Mutations in a nanobody designed against a zinc D-Ala-D-Ala carboxypeptidase

Target, a Bacteroidales zinc D-Ala-D-Ala carboxypeptidase or one domain of it: MTPNFPLAELLRSPTAQFHSVSNLPGMDELNALMDLAVYLLQPLRNAAGCPVTVTSGYRSPQLNKIVNGAKNSQHMKGQAADCTAPCGADRLLDILQSLNIPFDQAILYRKRNFLHLSYNPSNNRRQIIIKK

Starting nanobody: EVQLVESGGGLVQAGGSLRLSCAASGSVSSIIFSRWYRQAPGKQRELVASIFIGGLTNYVDSVKGRFTISRDNAENTLYLQMNSLKPEDTAVYYCWDVTMGYGLTPYWGQGTQVTVSS

Predicted structure:
């Protein structure tokens, strides 16, 4: 079994498929998705010791509007992914911090048990926000 | 693993051309995405150009129309053709490859100096 994040997982959207809308990134967004996968998501998955699943990755502008995403969402820039894991989103955040894995923003949604992660190679702020 | 060695740098007059090469060796069949970066003295390393295994390319605005990234898959060599060079292109140029082996593993070359005199 390979520990890779396939690029297709970052583009997959059942919501886009249901609404018959495109979810294809441009080259800038594809470059950003590669950075996100290589420097943030893959190292996190390697350290977690359990499957890390991307539930929302890239969002085209049309998809982002449909899901009521923020107008400046990093998902539209290919810079963000929402992740779940059997070990829990709290554990993913702990790993991210203890291993000093680079990130721009990490938002922990405790009730929904997922972690929003973003990566911006020109500005990784390491901002942590905890929500209930 | 993968080892990357850049070559082709040097001193050139403004308006001139250079072709950089990045030879990959080791487990090269798993390389899927390649880039050239550059770092000028006192500045952050910046992305210059990218190429996916399928041939799609992207460039930073400052080099569009002047630089061309390409890859010879048979020779496992990445190229950067740099035309119409300007003094602000002076930097150490680095190649960068990512492999699909045991995860997405990035590899860096050691760098090659490009100096453009006015």
């Amino acid at each position: 079994m390979t520990p890779n994040f396939p690029l297709a997982e970052l583009l997959r959207s059942p919501t886009a498929q249901f609404h018959s809308v495109s979810n294809l990134p441009g080259m800038d967004e594809l470059n950003a998705l590669m950075d996100l996968a290589v420097y943030l998501l893959q190292p996190l998955r390697n350290a977690a010791g359990c499957p890390v699943t991307v539930t929302s990755g890239y969002r085209s502008p049309q998809l982002n509007k449909i899901v009521n995403g923020a107008k400046n969402s990093q998902h539209m820039k290919g810079q963000a992914a929402d992740c779940t894991a059997p070990c829990g989103a709290d554990r993913l955040l702990d790993i991210l911090q203890s291993l000093n894995i680079p990130f721009d923003q990490a938002i922990l949604y405790r009730k929904r048990n997922f972690l929003h992660l973003s990566y911006n190679p020109s500005n990784n702020r390491r901002q942590i926000i905890i929500k209930k | 693993e993968v080892q990357l060695v850049e070559s082709g740098g040097g001193l050139v007059q403004a308006g001139g051309s250079l072709r950089l090469s990045c030879a990959a060796s080791g487990s090269v069949s798993s390389i899927i995405f390649s880039r050239w970066y550059r770092q000028a003295p006192g500045k952050q390393r910046e992305l210059v150009a990218s190429i996916f295994i399928g041939g799609l390319t992207n460039y930073v605005d400052s080099v569009k129309g002047r630089f061309t990234i390409s890859r010879d898959n048979a020779e496992n060599t990445l190229y950067l053709q740099m035309n119409s060079l300007k003094p602000e292109d002076t930097a150490v140029y680095y190649c960068w490859d990512v492999t699909m082996g045991y995860g997405l593993t990035p590899y860096w070359g050691q760098g090659t100096q490009v100096t453009v005199s006015s």

The site comprised a mostly helical stretch of the target, from Met27 to Asn46, and loop residues near Pro3 and Pro25. Numbering is sequential along each chain and follows no antibody scheme. All structures and binding outcomes were predicted from models, not measured. Each candidate was made from and compared with the baseline, the best design so far.

The first candidate, L56M + P106R, replaced a CDR2 leucine resting on target Met27 and a CDR3 proline against target Val38 and Tyr39. Predicted affinity was far lower. No reliable binding arrangement emerged; arginine may have suited the proline's largely nonpolar site poorly.

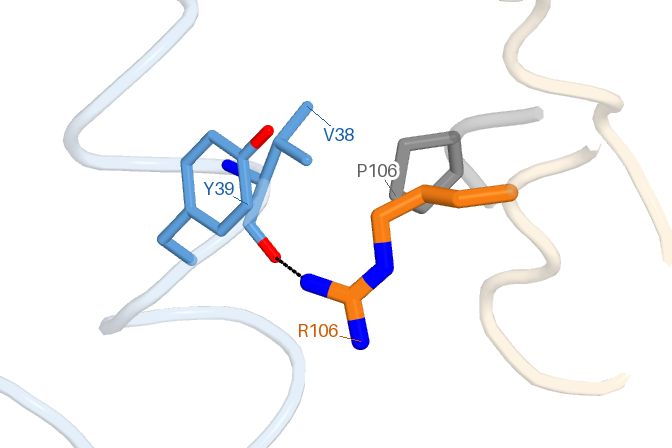
P106R near target Val38 and Tyr39, with the old side chain gray, the new one orange and target residues blue. Only one of the repeated predictions is pictured each time, with dashes for its possible hydrogen bonds; the text goes by what most predictions agree on, which may be fewer bonds.

F33I + F52L + L104Y + P106L altered CDR1 Phe33, on target Met34, and CDR2 Phe52, on target Met27, Leu30 and Met34. It also replaced Pro106 and its CDR3 neighbor Leu104, which lay against target Ala37, Val38 and Gln42. The calculation strongly disfavored it. The complex was poorly defined, suggesting that hydrophobicity alone could not preserve the fit.

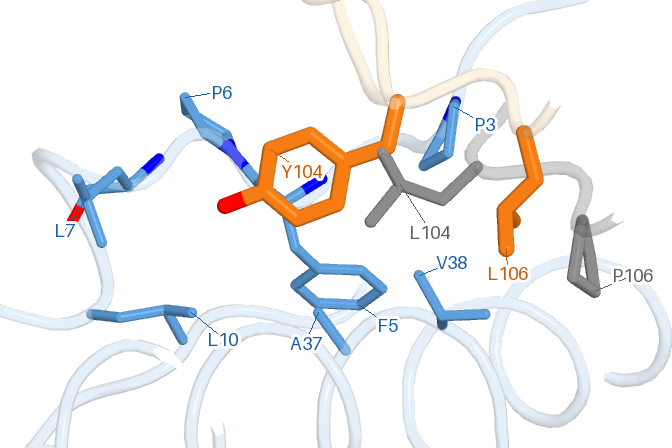
L104Y + P106L, with target residues including Phe5, Ala37 and Val38.

F33W + S50F enlarged the ring on target Met34 and removed a CDR2 serine hydrogen-bonded to target Asn31. A large predicted loss followed. The binder could not be placed with certainty, perhaps because the added bulk crowded the helix.

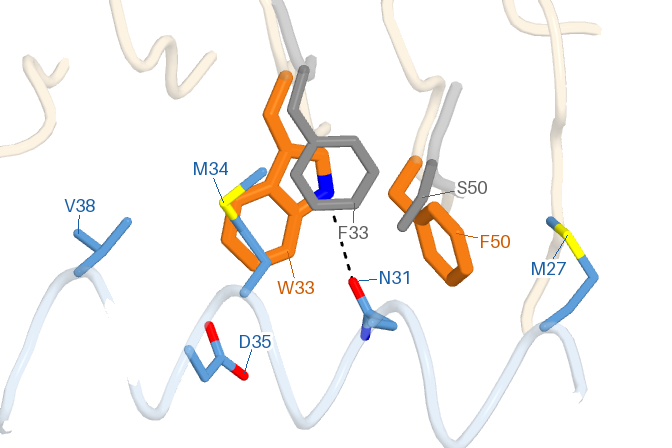
F33W + S50F, with target Asn31, Met34 and Asp35.

R35T + V98E replaced CDR1 Arg35, which hydrogen-bonded to target Asn31 and formed a salt bridge with target Asp35, and CDR3 Val98, which contacted target Val38. Predicted affinity decreased. The binder shifted: Thr35 made no lasting contact, while Glu98 met target Pro6 and Leu7 and hydrogen-bonded to the backbone of Met1 and Leu7. These contacts apparently did not replace the original anchors.

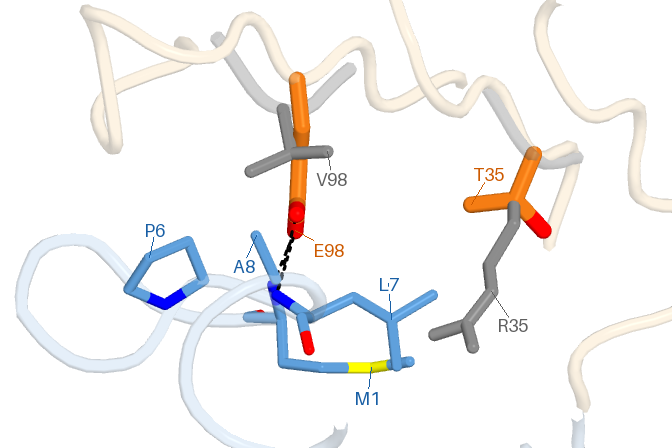
R35T + V98E with target Met1, Pro6 and Leu7, the earlier binder overlaid on the new pose.

G101D + G103N changed CDR3 Gly101, which had no stable contact, and Gly103, which grazed target Pro3 and Gln42. Predicted affinity was essentially unchanged, and the baseline was kept. Asp101 stayed unengaged, while Asn103 hydrogen-bonded to target Asn46 and, through its backbone, Asn4. Such bonds may only have replaced bonds to water.

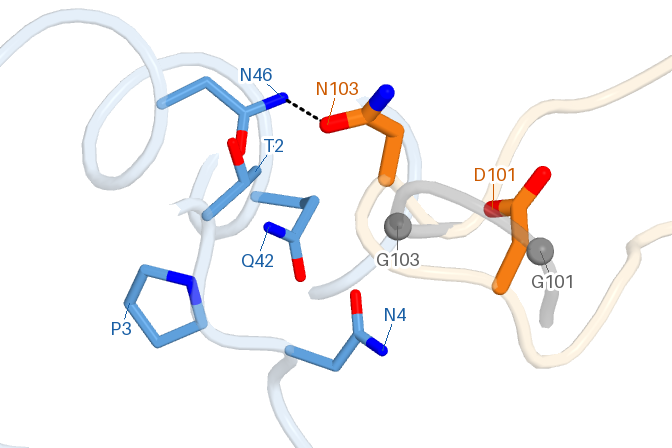
G101D + G103N, with target Pro3, Asn4, Gln42 and Asn46.

F33L + F52R + G101L + P106Y replaced both phenylalanines on target Met34, the free Gly101 and the proline on target Val38 and Tyr39. It was predicted to destabilize the complex severely. With no dependable model, a charge beside nonpolar target Leu30 was only one possible cause.

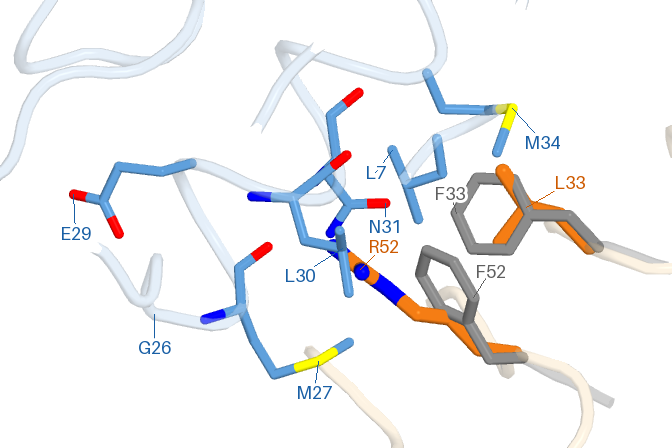
F33L + F52R overlaid on the earlier pose, with target Met27, Leu30 and Met34.

F52L + L56R changed the CDR2 pair that shared target Met27, with Phe52 also covering Leu30 and Met34. This gave a predicted gain and became the baseline. Leu52 only brushed target Leu30, Arg56 lay against Met27, and binder Val98 now reached target Met34. The smaller leucine may have let the helix settle closer to CDR3, although neither mutation was tested alone.

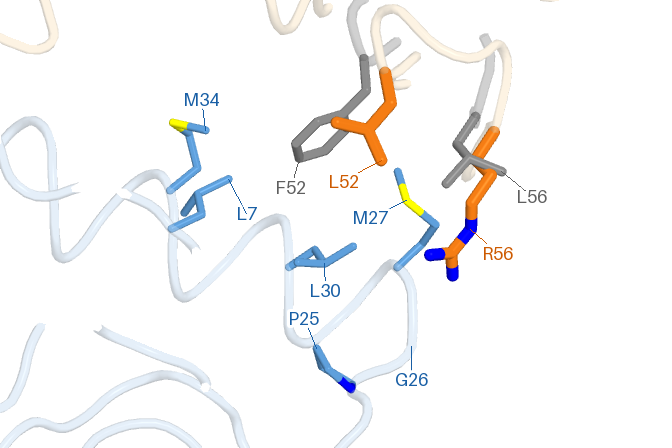
F52L + L56R, with target Pro25, Met27, Leu30 and Met34.

T57S + N58G shortened CDR2 Thr57, which grazed target Met27, and Asn58, which contacted Met27 and hydrogen-bonded to target Asp28. Predicted affinity increased, and both mutations were carried forward. The new residues scarcely met the target, but binder Leu47 gained contact with target Asn31, and Arg56 reached target Leu30 and hydrogen-bonded to the Pro25 backbone. Removing bulk probably helped the neighbors seat.

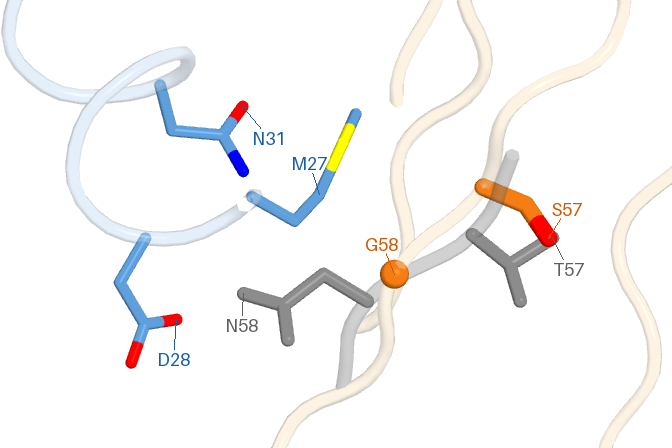
T57S + N58G, with target Met27, Asp28 and Asn31.

I32Y + F33Y + R35N + G101L changed the unengaged Ile32 and Gly101, the Arg35 anchor, and Phe33, which now spanned target Met27, Asn31 and Met34. The predicted loss was large, and the interface was unresolved. Asparagine could not have kept the salt bridge to target Asp35, which likely contributed.

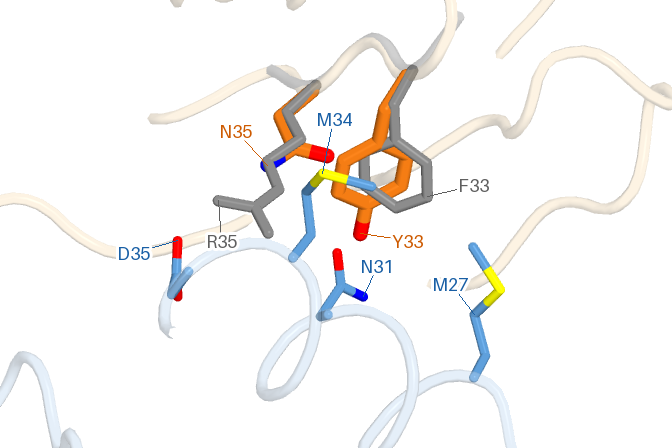
F33Y + R35N overlaid on the earlier pose, with target Met27, Asn31, Met34 and Asp35.

F33Y + L104T added a hydroxyl to that ring and shortened the leucine on target Ala37, Val38 and Gln42, whose backbone also hydrogen-bonded to Gln42. Predicted affinity fell sharply. No convincing complex formed; added polarity at either packing site could have been responsible.

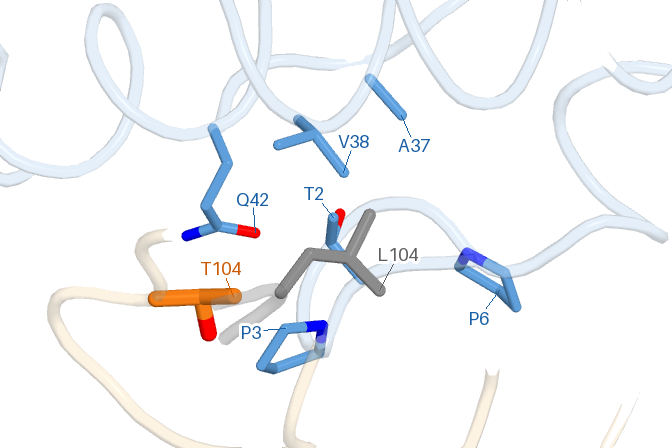
L104T, with target Ala37, Val38 and Gln42.

F33L + L52E + G101P + P106I again replaced Phe33 and Pro106 on the target helix, along with the free Gly101 and Leu52, which lightly touched target Met27 and Leu30. It was heavily disfavored by the calculation. Contacts could not be assigned, but a carboxylate on a nonpolar patch and an altered CDR3 backbone were both plausible costs.

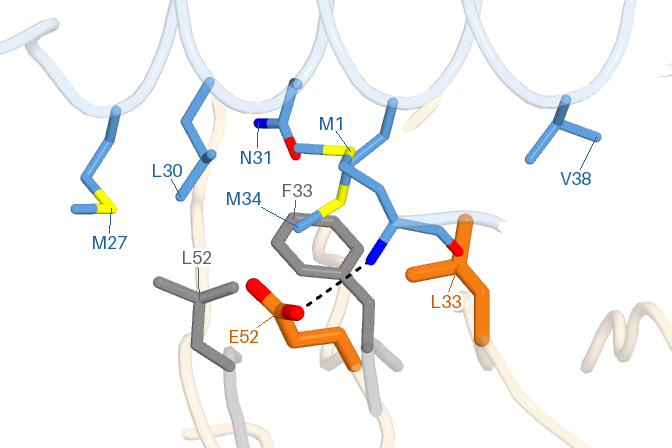
F33L + L52E, with target Met27, Leu30 and Met34.

G103A + L104E changed the glycine skimming target Gln42 and the leucine over target Ala37 and Val38. Predicted affinity was much lower, and the binder's position was uncertain. Because position 103 had earlier accepted asparagine, burying glutamate was the likelier problem.

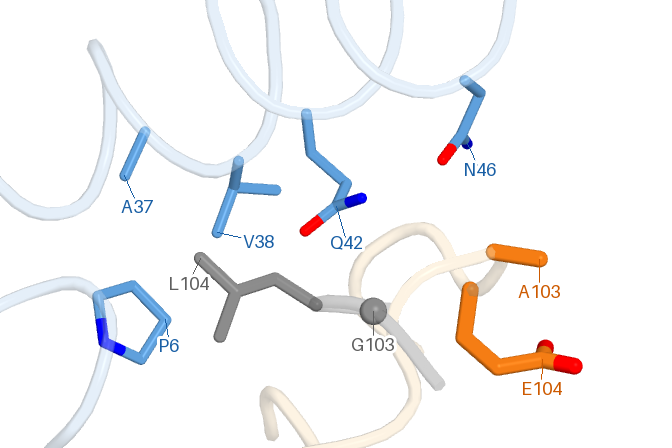
G103A + L104E overlaid on the earlier pose, with target Ala37, Val38 and Gln42.

R56K + M100S replaced the arginine along target Pro25, Gly26, Met27 and Leu30, and a CDR3 methionine marginally touching target Thr2 and Asn4. The calculation showed no clear preference, so the baseline stood. Lys56 kept the Pro25 hydrogen bond and most of the packing, and the Ser100 backbone bonded to target Asn4. Either long, basic side chain appeared to serve at position 56.

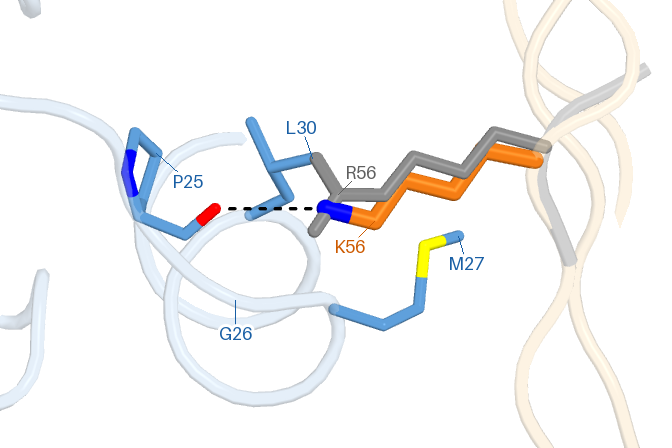
R56K, with target Pro25, Gly26, Met27 and Leu30.

W96I + L104W replaced CDR3 Trp96, which contacted target Met34 and hydrogen-bonded to target Tyr39, and enlarged Leu104 over target Ala37 and Val38. The pair was predicted to destabilize the complex greatly and yielded no trustworthy structure. Isoleucine lacks the indole hydrogen-bond donor, and tryptophan may have overfilled the leucine's site.

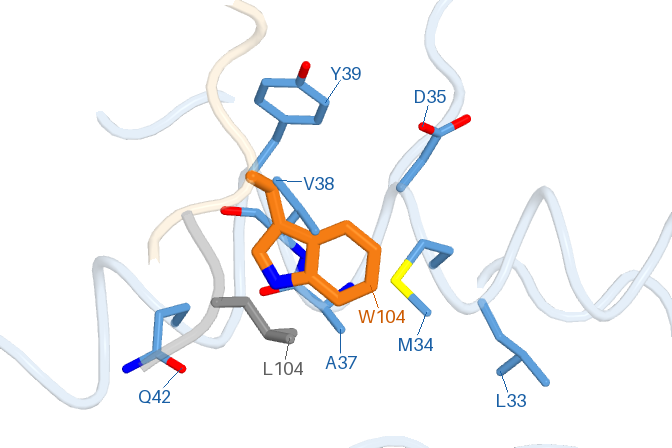
L104W overlaid on the earlier pose, with target Ala37, Val38 and Gln42.

G54S + T99D + M100S + G103Y changed the unengaged Gly54 (CDR2) and Thr99 (CDR3), Met100 near target Asn4, and Gly103 near target Gln42. Predicted affinity was higher, and this became the baseline. Ser54 and Asp99 remained free, Ser100 and the Gly101 backbone hydrogen-bonded to target Asn4, and Tyr103 lay across target Pro3, Gln42 and Asn46. Binder Leu52 and Trp96 gained packing on target Leu30 and Tyr39, respectively, while Leu47 left target Asn31. The tyrosine's broad surface was a plausible contributor, though its effect was not isolated.

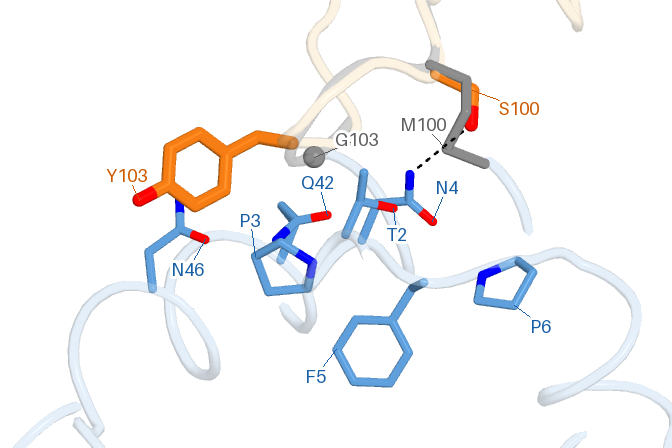
M100S + G103Y, with target Pro3, Asn4, Gln42 and Asn46.

F33N + Y102R removed the ring spanning target Met27, Asn31 and Met34 and a CDR3 tyrosine on target Pro3. The result was a predicted loss. Asn33 kept only Met34, which binder Ile32 also reached, and Arg102 made no persistent contact. Binder Arg35 lost a hydrogen bond to target Asn31, and Leu52 and Trp96 came away from target Leu30 and Met34, respectively. Losing both rings probably loosened the interface.

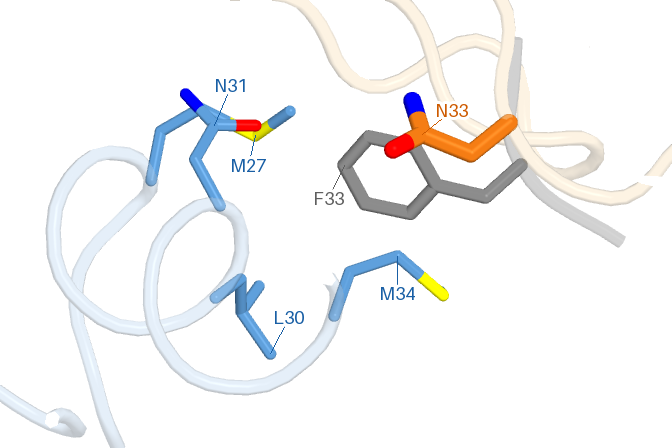
F33N, with target Met27, Leu30, Asn31 and Met34.

The best design carried F52L + G54S + L56R + T57S + N58G + T99D + M100S + G103Y. Its interface was confidently modeled, and its predicted affinity was far higher than at the start.

Final nanobody: EVQLVESGGGLVQAGGSLRLSCAASGSVSSIIFSRWYRQAPGKQRELVASILISGRSGYVDSVKGRFTISRDNAENTLYLQMNSLKPEDTAVYYCWDVDSGYYLTPYWGQGTQVTVSS

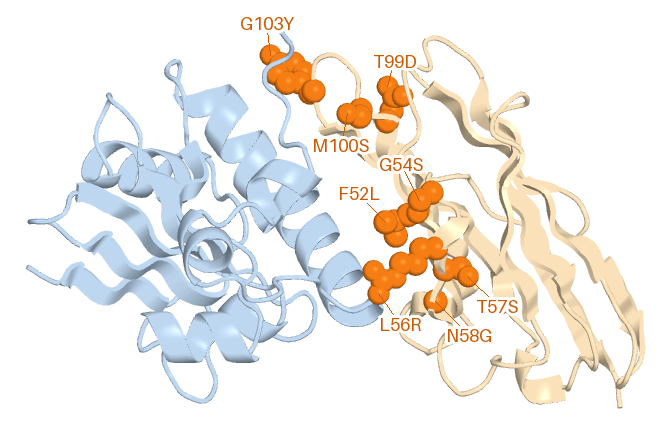
The final complex, with the target pale blue, the binder pale orange and side chains that differ from the start as orange spheres.

Overall, the predictions favored closely fitted nonpolar side chains along the target helix: binder Phe33 and Leu52 around target Met27, Leu30 and Met34, and binder Trp96, Val98, Leu104 and Pro106 across target Met34 to Gln42. Binder Arg35 and Ser50 supplied polar partners for target Asn31, with the arginine also pairing with Asp35. At the edges, the favored design had a long, basic residue at binder position 56, small residues at 57 and 58, serine at 100 toward target Asn4, and aromatic rings at 102 and 103 over target Pro3.

The predictions argued against adding charge to the nonpolar core, enlarging its side chains or removing the salt bridge. Every candidate that replaced binder Phe33, Arg35, Leu104 or Pro106 was disfavored, although each also carried other mutations.